Reading the interface of a nanobody designed against a SpoIIIAH-like protein

The starting design is a 124-residue nanobody with no reliably modelled position on its target, a SpoIIIAH-like family protein from Calditerricola satsumensis. Every structure and binding effect here is computed; nothing is measured.

Target: MREEMRARQHEELLDVLASAEASAEAVAEAKKKLDALEDAASAEMQLEELIKAEGYADAVVMQQNGRVNVVVKAAELKPDQVLAIIHLVSNHLNISGRDVTVSFKP

Starting nanobody: QVQLQESGGGLVQAGGSLRLSCAASEHISSILSAGWFRQAPGKEREFVAAIGLVDGDTYYADSVKGRFTISRDNAKRTQYLQMSSLKPEDTAVYYCAASRAYTLSDSDKYYDYWGQGTQVTVSS

Here is the predicted structure of the unmutated complex.
Amino acid sequence: MREEMRARQHEELLDVLASAEASAEAVAEAKKKLDALEDAASAEMQLEELIKAEGYADAVVMQQNGRVNVVVKAAELKPDQVLAIIHLVSNHLNISGRDVTVSFKP
Amino acid sequence: QVQLQESGGGLVQAGGSLRLSCAASEHISSILSAGWFRQAPGKEREFVAAIGLVDGDTYYADSVKGRFTISRDNAKRTQYLQMSSLKPEDTAVYYCAASRAYTLSDSDKYYDYWGQGTQVTVSS
């Protein structure tokens, strides 16, 4: 799901970089987007590990359209757990907690 | 299946006020967010307001900001939309919504439970 969407974006950008017909400007833009995509994936993996370190069996963090979706493997989340996850994510990414959505799945 | 039930809709003169209420047919565990949406005839359903039940933080559509107030009575498990300074443009079917996710998003995809809607008609 996340991997499939990212793989498609990644492949499209690599196709631009490999194109003999692409302009220098198109190549530079594609490289910039590729670097950002890799930075986002790295930050998500770091956050997933930090959340799991709080005692959760699994976590998925996905950045999309200026928002961050967090899904935690748990039967339920209590209010203080939700706020802790929001603060951890918002501080790590330097974004507003308002832009963080937190859900859970058993 | 749990269902939400709106009440308090009706006909009101422009400039007037209404208070919508929303309660669940049965207890829903792990609700973290509540919201209100509306749909006018011939239009797509649009976001009105959301409240995070963990912290009480709120978010409003620009068209209603300053005129509408969303709130929640956790003891009664009831959410409210206080509407004031009503305009004919506010005429719509109003839907309450609830989510097991903490979200203040204006996207209806984040809401798990929905009511059947209540009609609000604002006459000029």

Numbering runs sequentially along each chain, without an antibody scheme. Changes are always to the binder, and each trial is made on the running best, initially the starting design.

Q: With no contacts yet assignable, do G56D and D57Y in CDR2 leave predicted binding intact?

A: Yes, essentially untouched. The placement stays uncertain, and the starting design remains the running best.

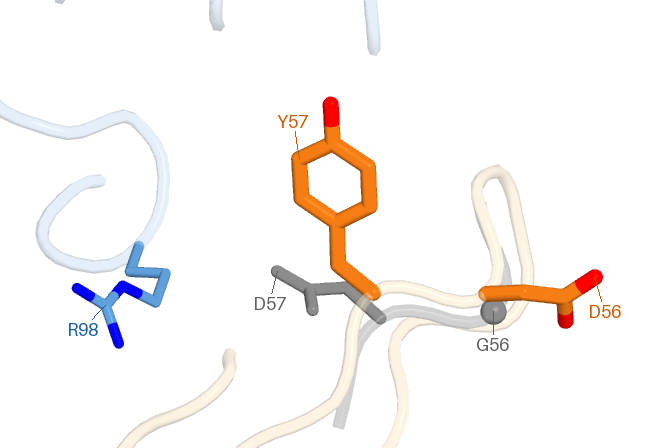
G56D and D57Y are shown with target R98, with old side chains gray, new ones orange and target residues blue. These views use one predicted model apiece and draw its polar contacts as dashes; the text follows the consensus of the predictions, so the two can differ.

Q: S30 in CDR1 and L104 in CDR3 have no established partners. How does predicted affinity respond to S30L with L104I?

A: It falls. Without a settled structure, the loss cannot be traced to either change, and both are dropped.

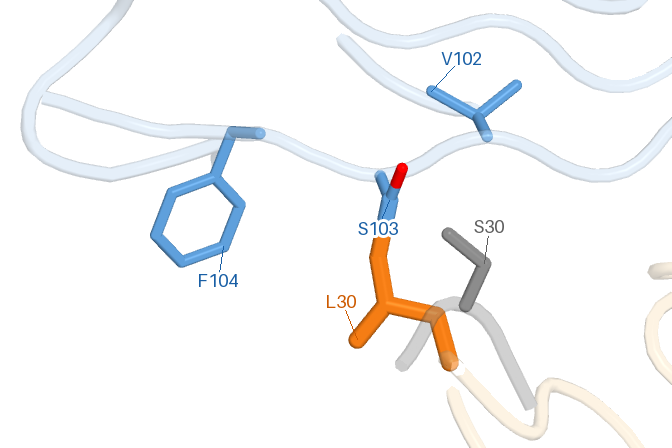
S30L is shown with target V102, S103 and F104, the old binder overlaid on the new pose.

Q: Does V54L, at a CDR2 position with no known contacts yet, give better predicted affinity than the running best has?

A: No, poorer affinity. Leucine is slightly larger than valine, but no dependable contacts explain the result. Valine stays.

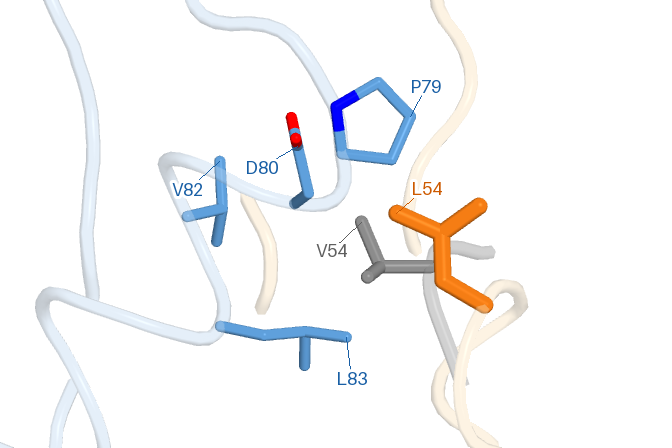
V54L is shown with target P79, D80, V82 and L83.

Q: Does S30L alone, replacing that unplaced serine, leave predicted binding intact?

A: No, it impairs it. The leucine is unfavorable even without L104I, though the uncertain placement hides why. Serine stays.

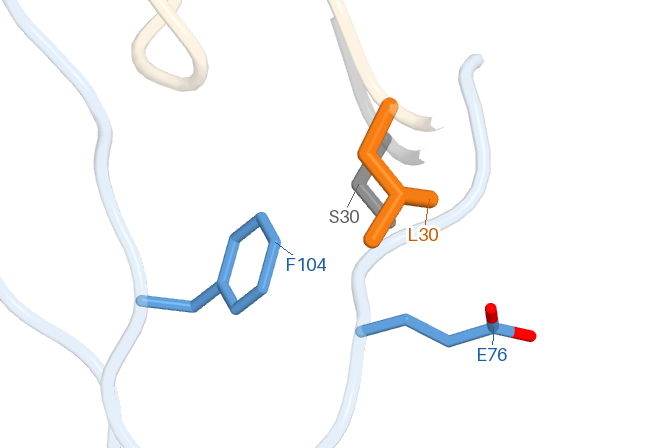
S30L is shown with target E76 and F104.

Q: What happens to predicted affinity when A101S adds a hydroxyl to a CDR3 residue with no defined partner?

A: It falls. The binder still finds no clear position, so the cause is unknown. Alanine stays.

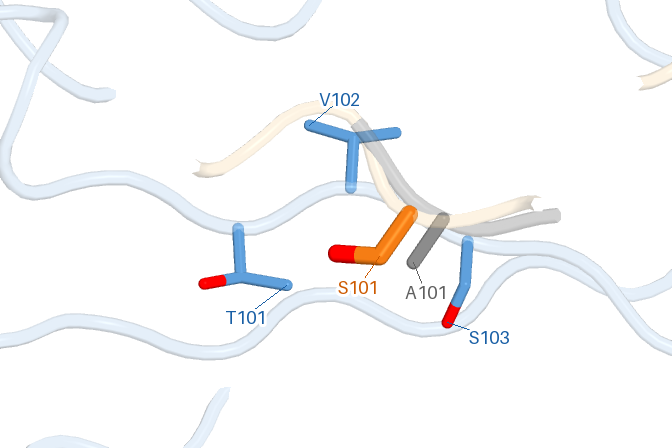
A101S is shown with target T101, V102 and S103.

Q: Its neighbor Y102 is equally unplaced. Does Y102L give better predicted affinity?

A: No, poorer affinity. Perhaps the aromatic ring matters, although no reliable contacts show this. Tyrosine stays.

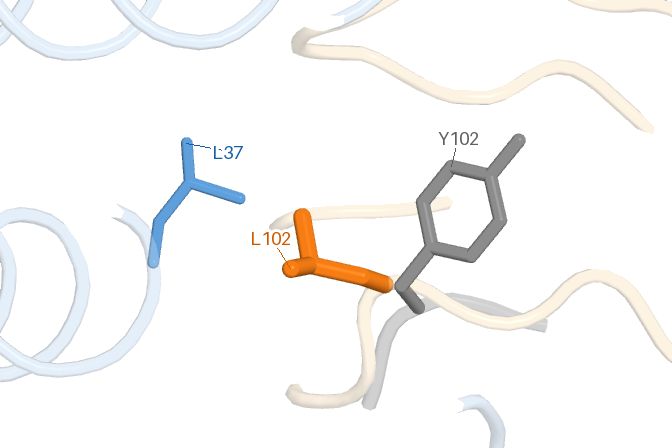
Y102L is shown with target L37, the old binder overlaid on the new pose.

Q: Does Y59S, shrinking a CDR2 tyrosine with no assigned contacts, leave predicted binding intact?

A: Yes, and it improves it greatly, becoming the running best. The nanobody now takes a definite position, with CDR3 along a target strand and CDR1 and CDR2 against a helix. S59 itself only grazes target R98, so the gain probably comes from removing an obstructing ring.

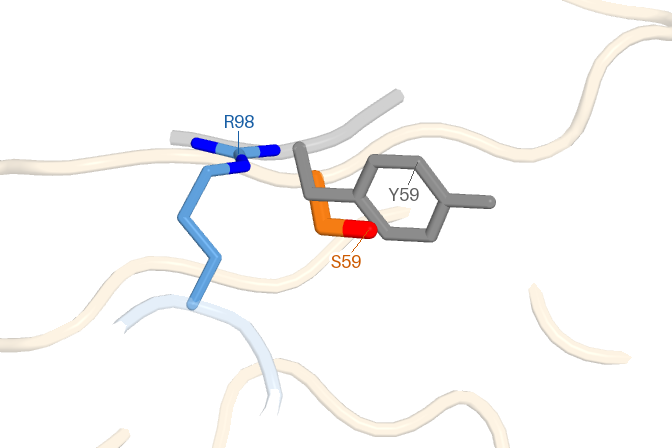
Y59S is shown with target R98.

Q: Binder V54 now rests against P79, V82 and L83 on the target's helix. What does V54M do to predicted affinity?

A: It falls sharply, and the defined placement is lost. Methionine suits a hydrophobic patch chemically, but leucine also fared poorly here, which suggests limited room. Valine stays.

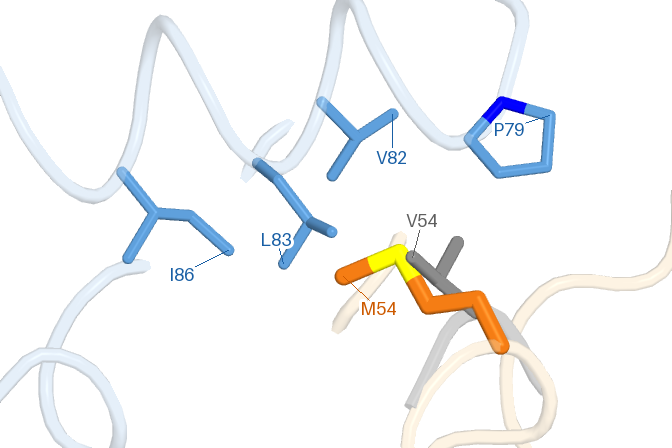
V54M is shown with target P79, V82, L83 and I86.

Q: In CDR3, R100 lies against target F104, and Y110 against target N69 and T101. Does R100M with Y110Q give better predicted affinity?

A: No, far poorer affinity, with no settled position. Both original side chains end in flat groups that may cover the target's strands well, but either change could be responsible. Neither is kept.

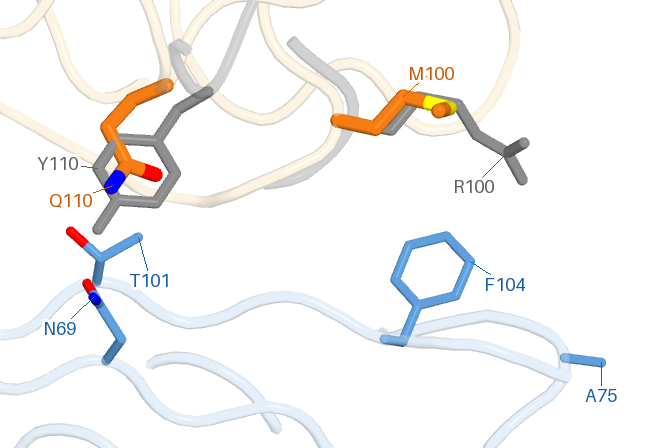
R100M and Y110Q are shown with target N69, A75, T101 and F104.

Q: Binder Y102 contacts target V82 and I86 and makes a backbone hydrogen bond with target V102, while Y110 covers target N69 and T101. Do Y102D and Y110F leave predicted binding intact?

A: No, they impair it severely, and the placement dissolves. A charge against hydrophobic side chains is probably costly, and Y110's hydroxyl may also be missed. Both tyrosines stay.

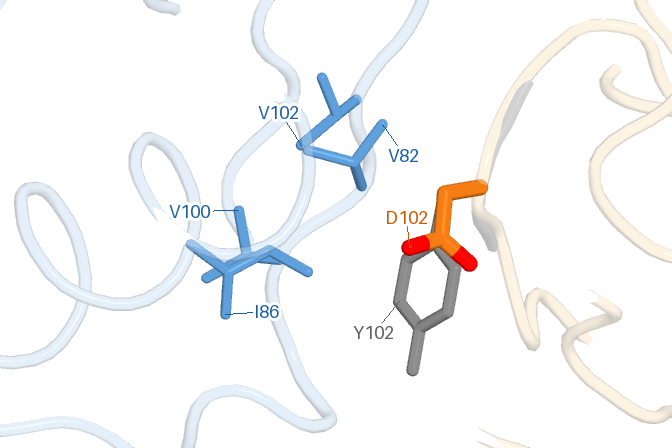
Y102D is shown with target V82, I86, V100 and V102, the variant overlaid on the earlier pose.

Q: Binder A101 touches target S103, right beside Y102's backbone hydrogen bond. How does predicted affinity respond to A101P with Y102E?

A: It falls sharply, leaving no dependable contacts. Proline could distort the backbone pairing, and glutamate would bring charge to the hydrophobic patch. These effects cannot be separated, and both changes are dropped.

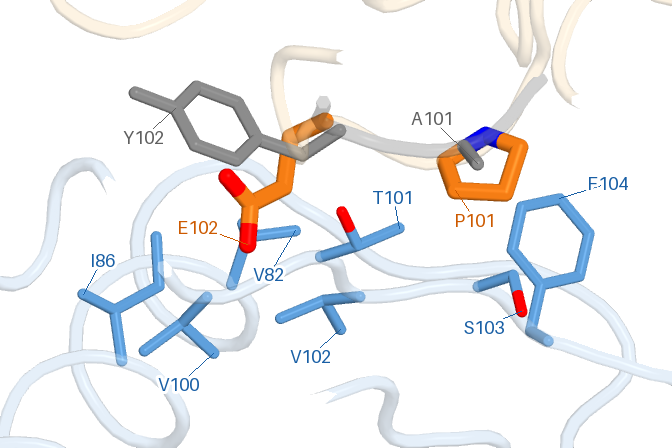
A101P and Y102E are shown with target V82, I86 and V100 through F104, the variant overlaid on the earlier pose.

Q: Binder L104 leans on target R98, and Y102 on target V82 and I86. Does Y102M with L104W give better predicted affinity?

A: No, far poorer affinity and an uncertain placement. Methionine may not fill the ring's space, or tryptophan may crowd its site. Every replacement of Y102 has fared poorly, though only leucine was tried alone. Neither change is kept.

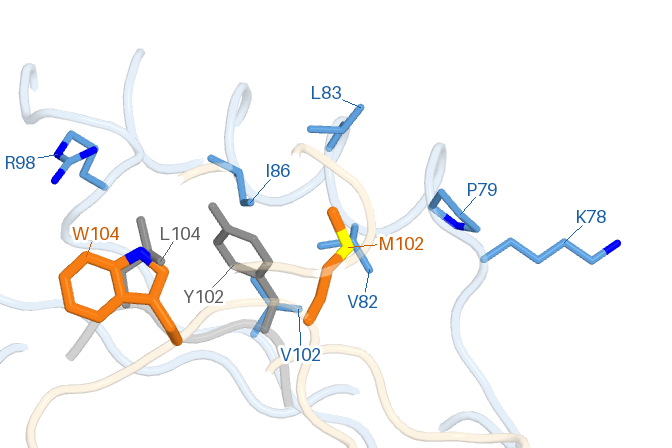
Y102M and L104W are shown with target P79, V82, I86, R98 and V102, the variant overlaid on the earlier pose.

Q: S105 in CDR3 sits against target R67. Does S105P leave predicted binding intact?

A: No, it impairs it severely, and the binder loses its defined position. Proline restricts the backbone and removes its amide hydrogen, which may prevent the loop from taking the shape it needs. Serine stays.

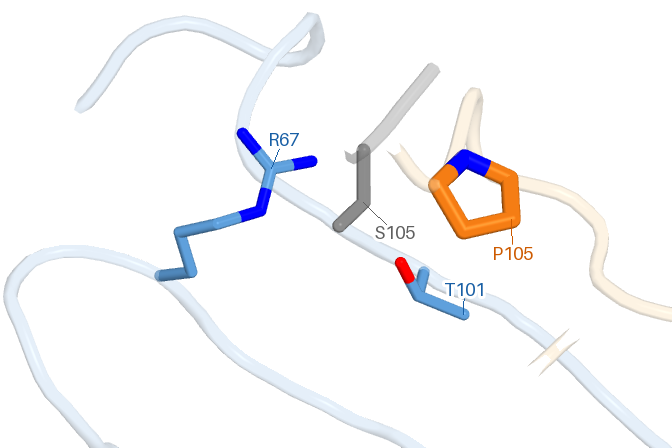
S105P is shown with target R67 and T101, the variant overlaid on the earlier pose.

Q: Binder S59 brushes target R98, and Y110 lies on target N69 and T101. What do S59R and Y110H do to predicted affinity?

A: It falls sharply. R59 comes close to target R67, another positive charge, and H110 makes only faint contact with target N69 and T101. Repulsion and lost coverage may both contribute. Both changes are dropped.

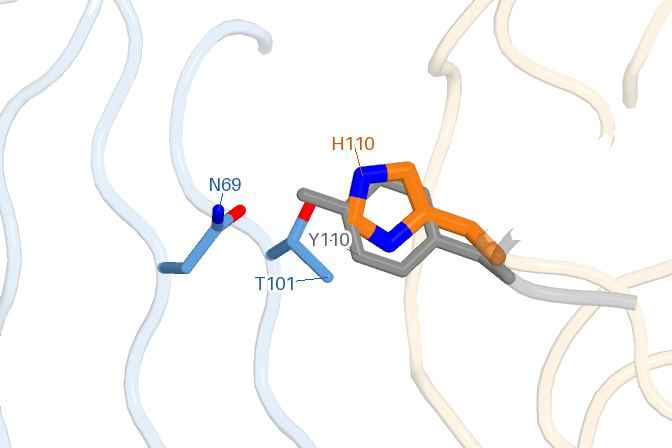
Y110H is shown with target N69 and T101.

Q: Binder D57 forms a salt bridge with target R98, which S59 skims. Does D57T with S59R give better predicted affinity?

A: No, poorer affinity. T57 still touches target R98 but cannot pair with its charge, and R59 finds no lasting partner. Losing an acid and adding a base probably suits this arginine-bearing surface badly. Neither is kept.

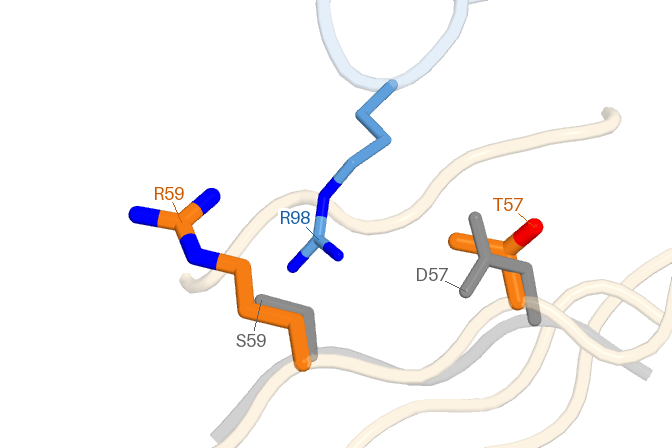
D57T and S59R are shown with target R98.

Q: L32 in CDR1 nestles against target V82. Does L32W leave predicted binding intact?

A: No, it impairs it severely, and no clear placement survives. The large indole probably does not fit beside the helix. Leucine stays.

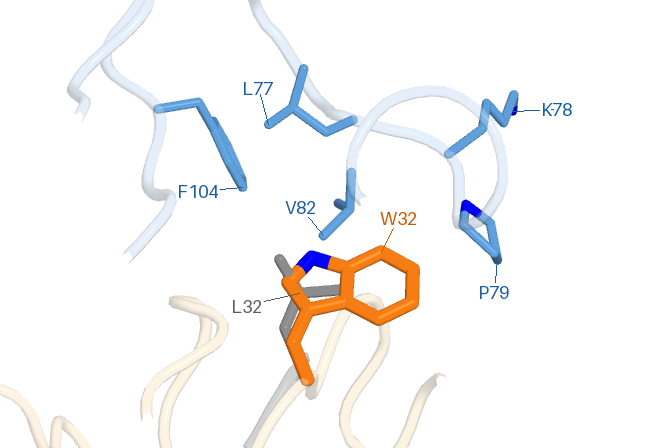
L32W is shown with target L77, K78, P79, V82 and F104.

Q: Binder D57 both presses against target R98 and pairs with its charge. How does predicted affinity respond to D57E?

A: It rises, and this becomes the running best. E57 keeps the salt bridge without the close packing. Its extra methylene may let the charges meet at a more comfortable geometry.

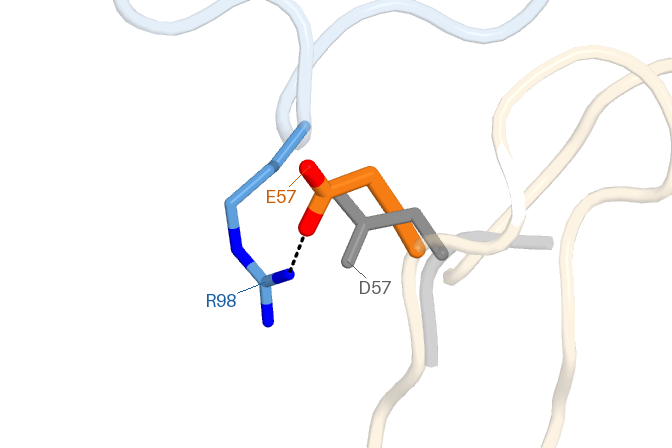
D57E is shown with target R98.

Q: Binder S30 hydrogen-bonds to target E76 and touches target F104, while V54 meets target P79, V82 and L83. Does S30N with V54A give better predicted affinity?

A: Yes, better affinity, and both changes are kept. N30 lies against target E76 and F104 without the hydrogen bond, and A54 retains valine's partners. Binder L32 now also reaches target F104, and binder D55 reaches target L83. A smaller residue at 54 may let the loops settle closer, consistent with the losses for leucine and methionine, but neither change is tested alone.

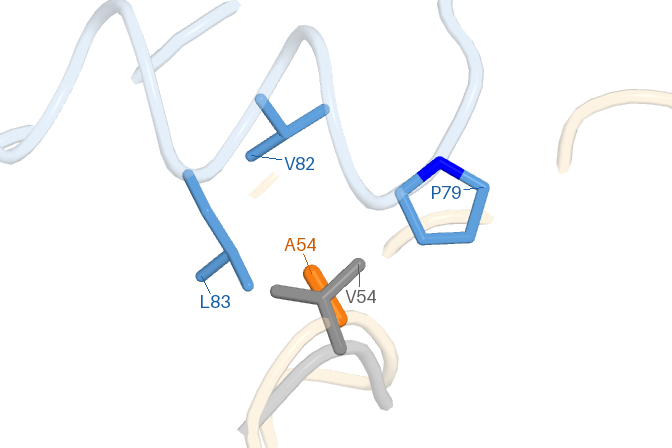
V54A is shown with target P79, V82 and L83.

The overall best design carries S30N, V54A, D57E and Y59S. It is predicted to bind far better than the start, with moderate confidence in its modelled interface.

Final nanobody: QVQLQESGGGLVQAGGSLRLSCAASEHISNILSAGWFRQAPGKEREFVAAIGLADGETSYADSVKGRFTISRDNAKRTQYLQMSSLKPEDTAVYYCAASRAYTLSDSDKYYDYWGQGTQVTVSS

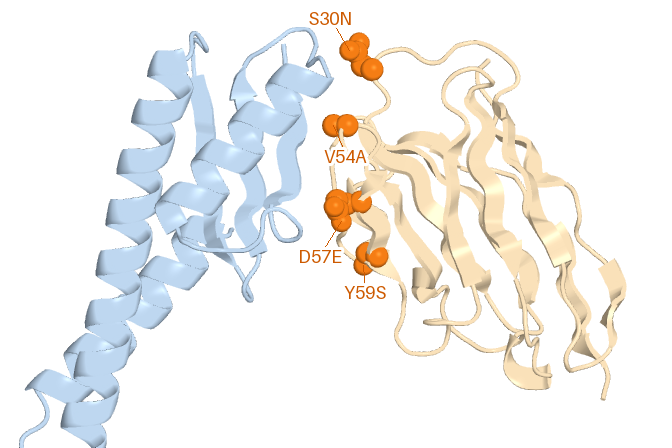
The final complex is shown with the target pale blue, the binder pale orange and side chains that differ from the start as orange spheres.

What does this target want? On its hydrophobic helix face, formed by P79, V82, L83 and I86, the predictions favor a close fit: a small binder residue at 54, leucine at 32 and tyrosine at 102. Target F104 is covered by binder N30, L32 and R100.

Along the target's strands, they favor the original CDR3. Binder Y102 pairs its backbone with target V102, T103 hydrogen-bonds to target T101, and Y110 hydrogen-bonds to target N69, with small residues at 101 and 105. Around target R98, they favor glutamate at binder 57 and serine at 59, alongside L104 and a backbone hydrogen bond from T58.

The predictions argue against extra bulk at binder 32, 54 and 59, leucine at 30, proline at 105 and replacing Y102. Less certainly, since these changes came in pairs, they also discourage replacing Y110 or bringing positive charge near target R67 and R98.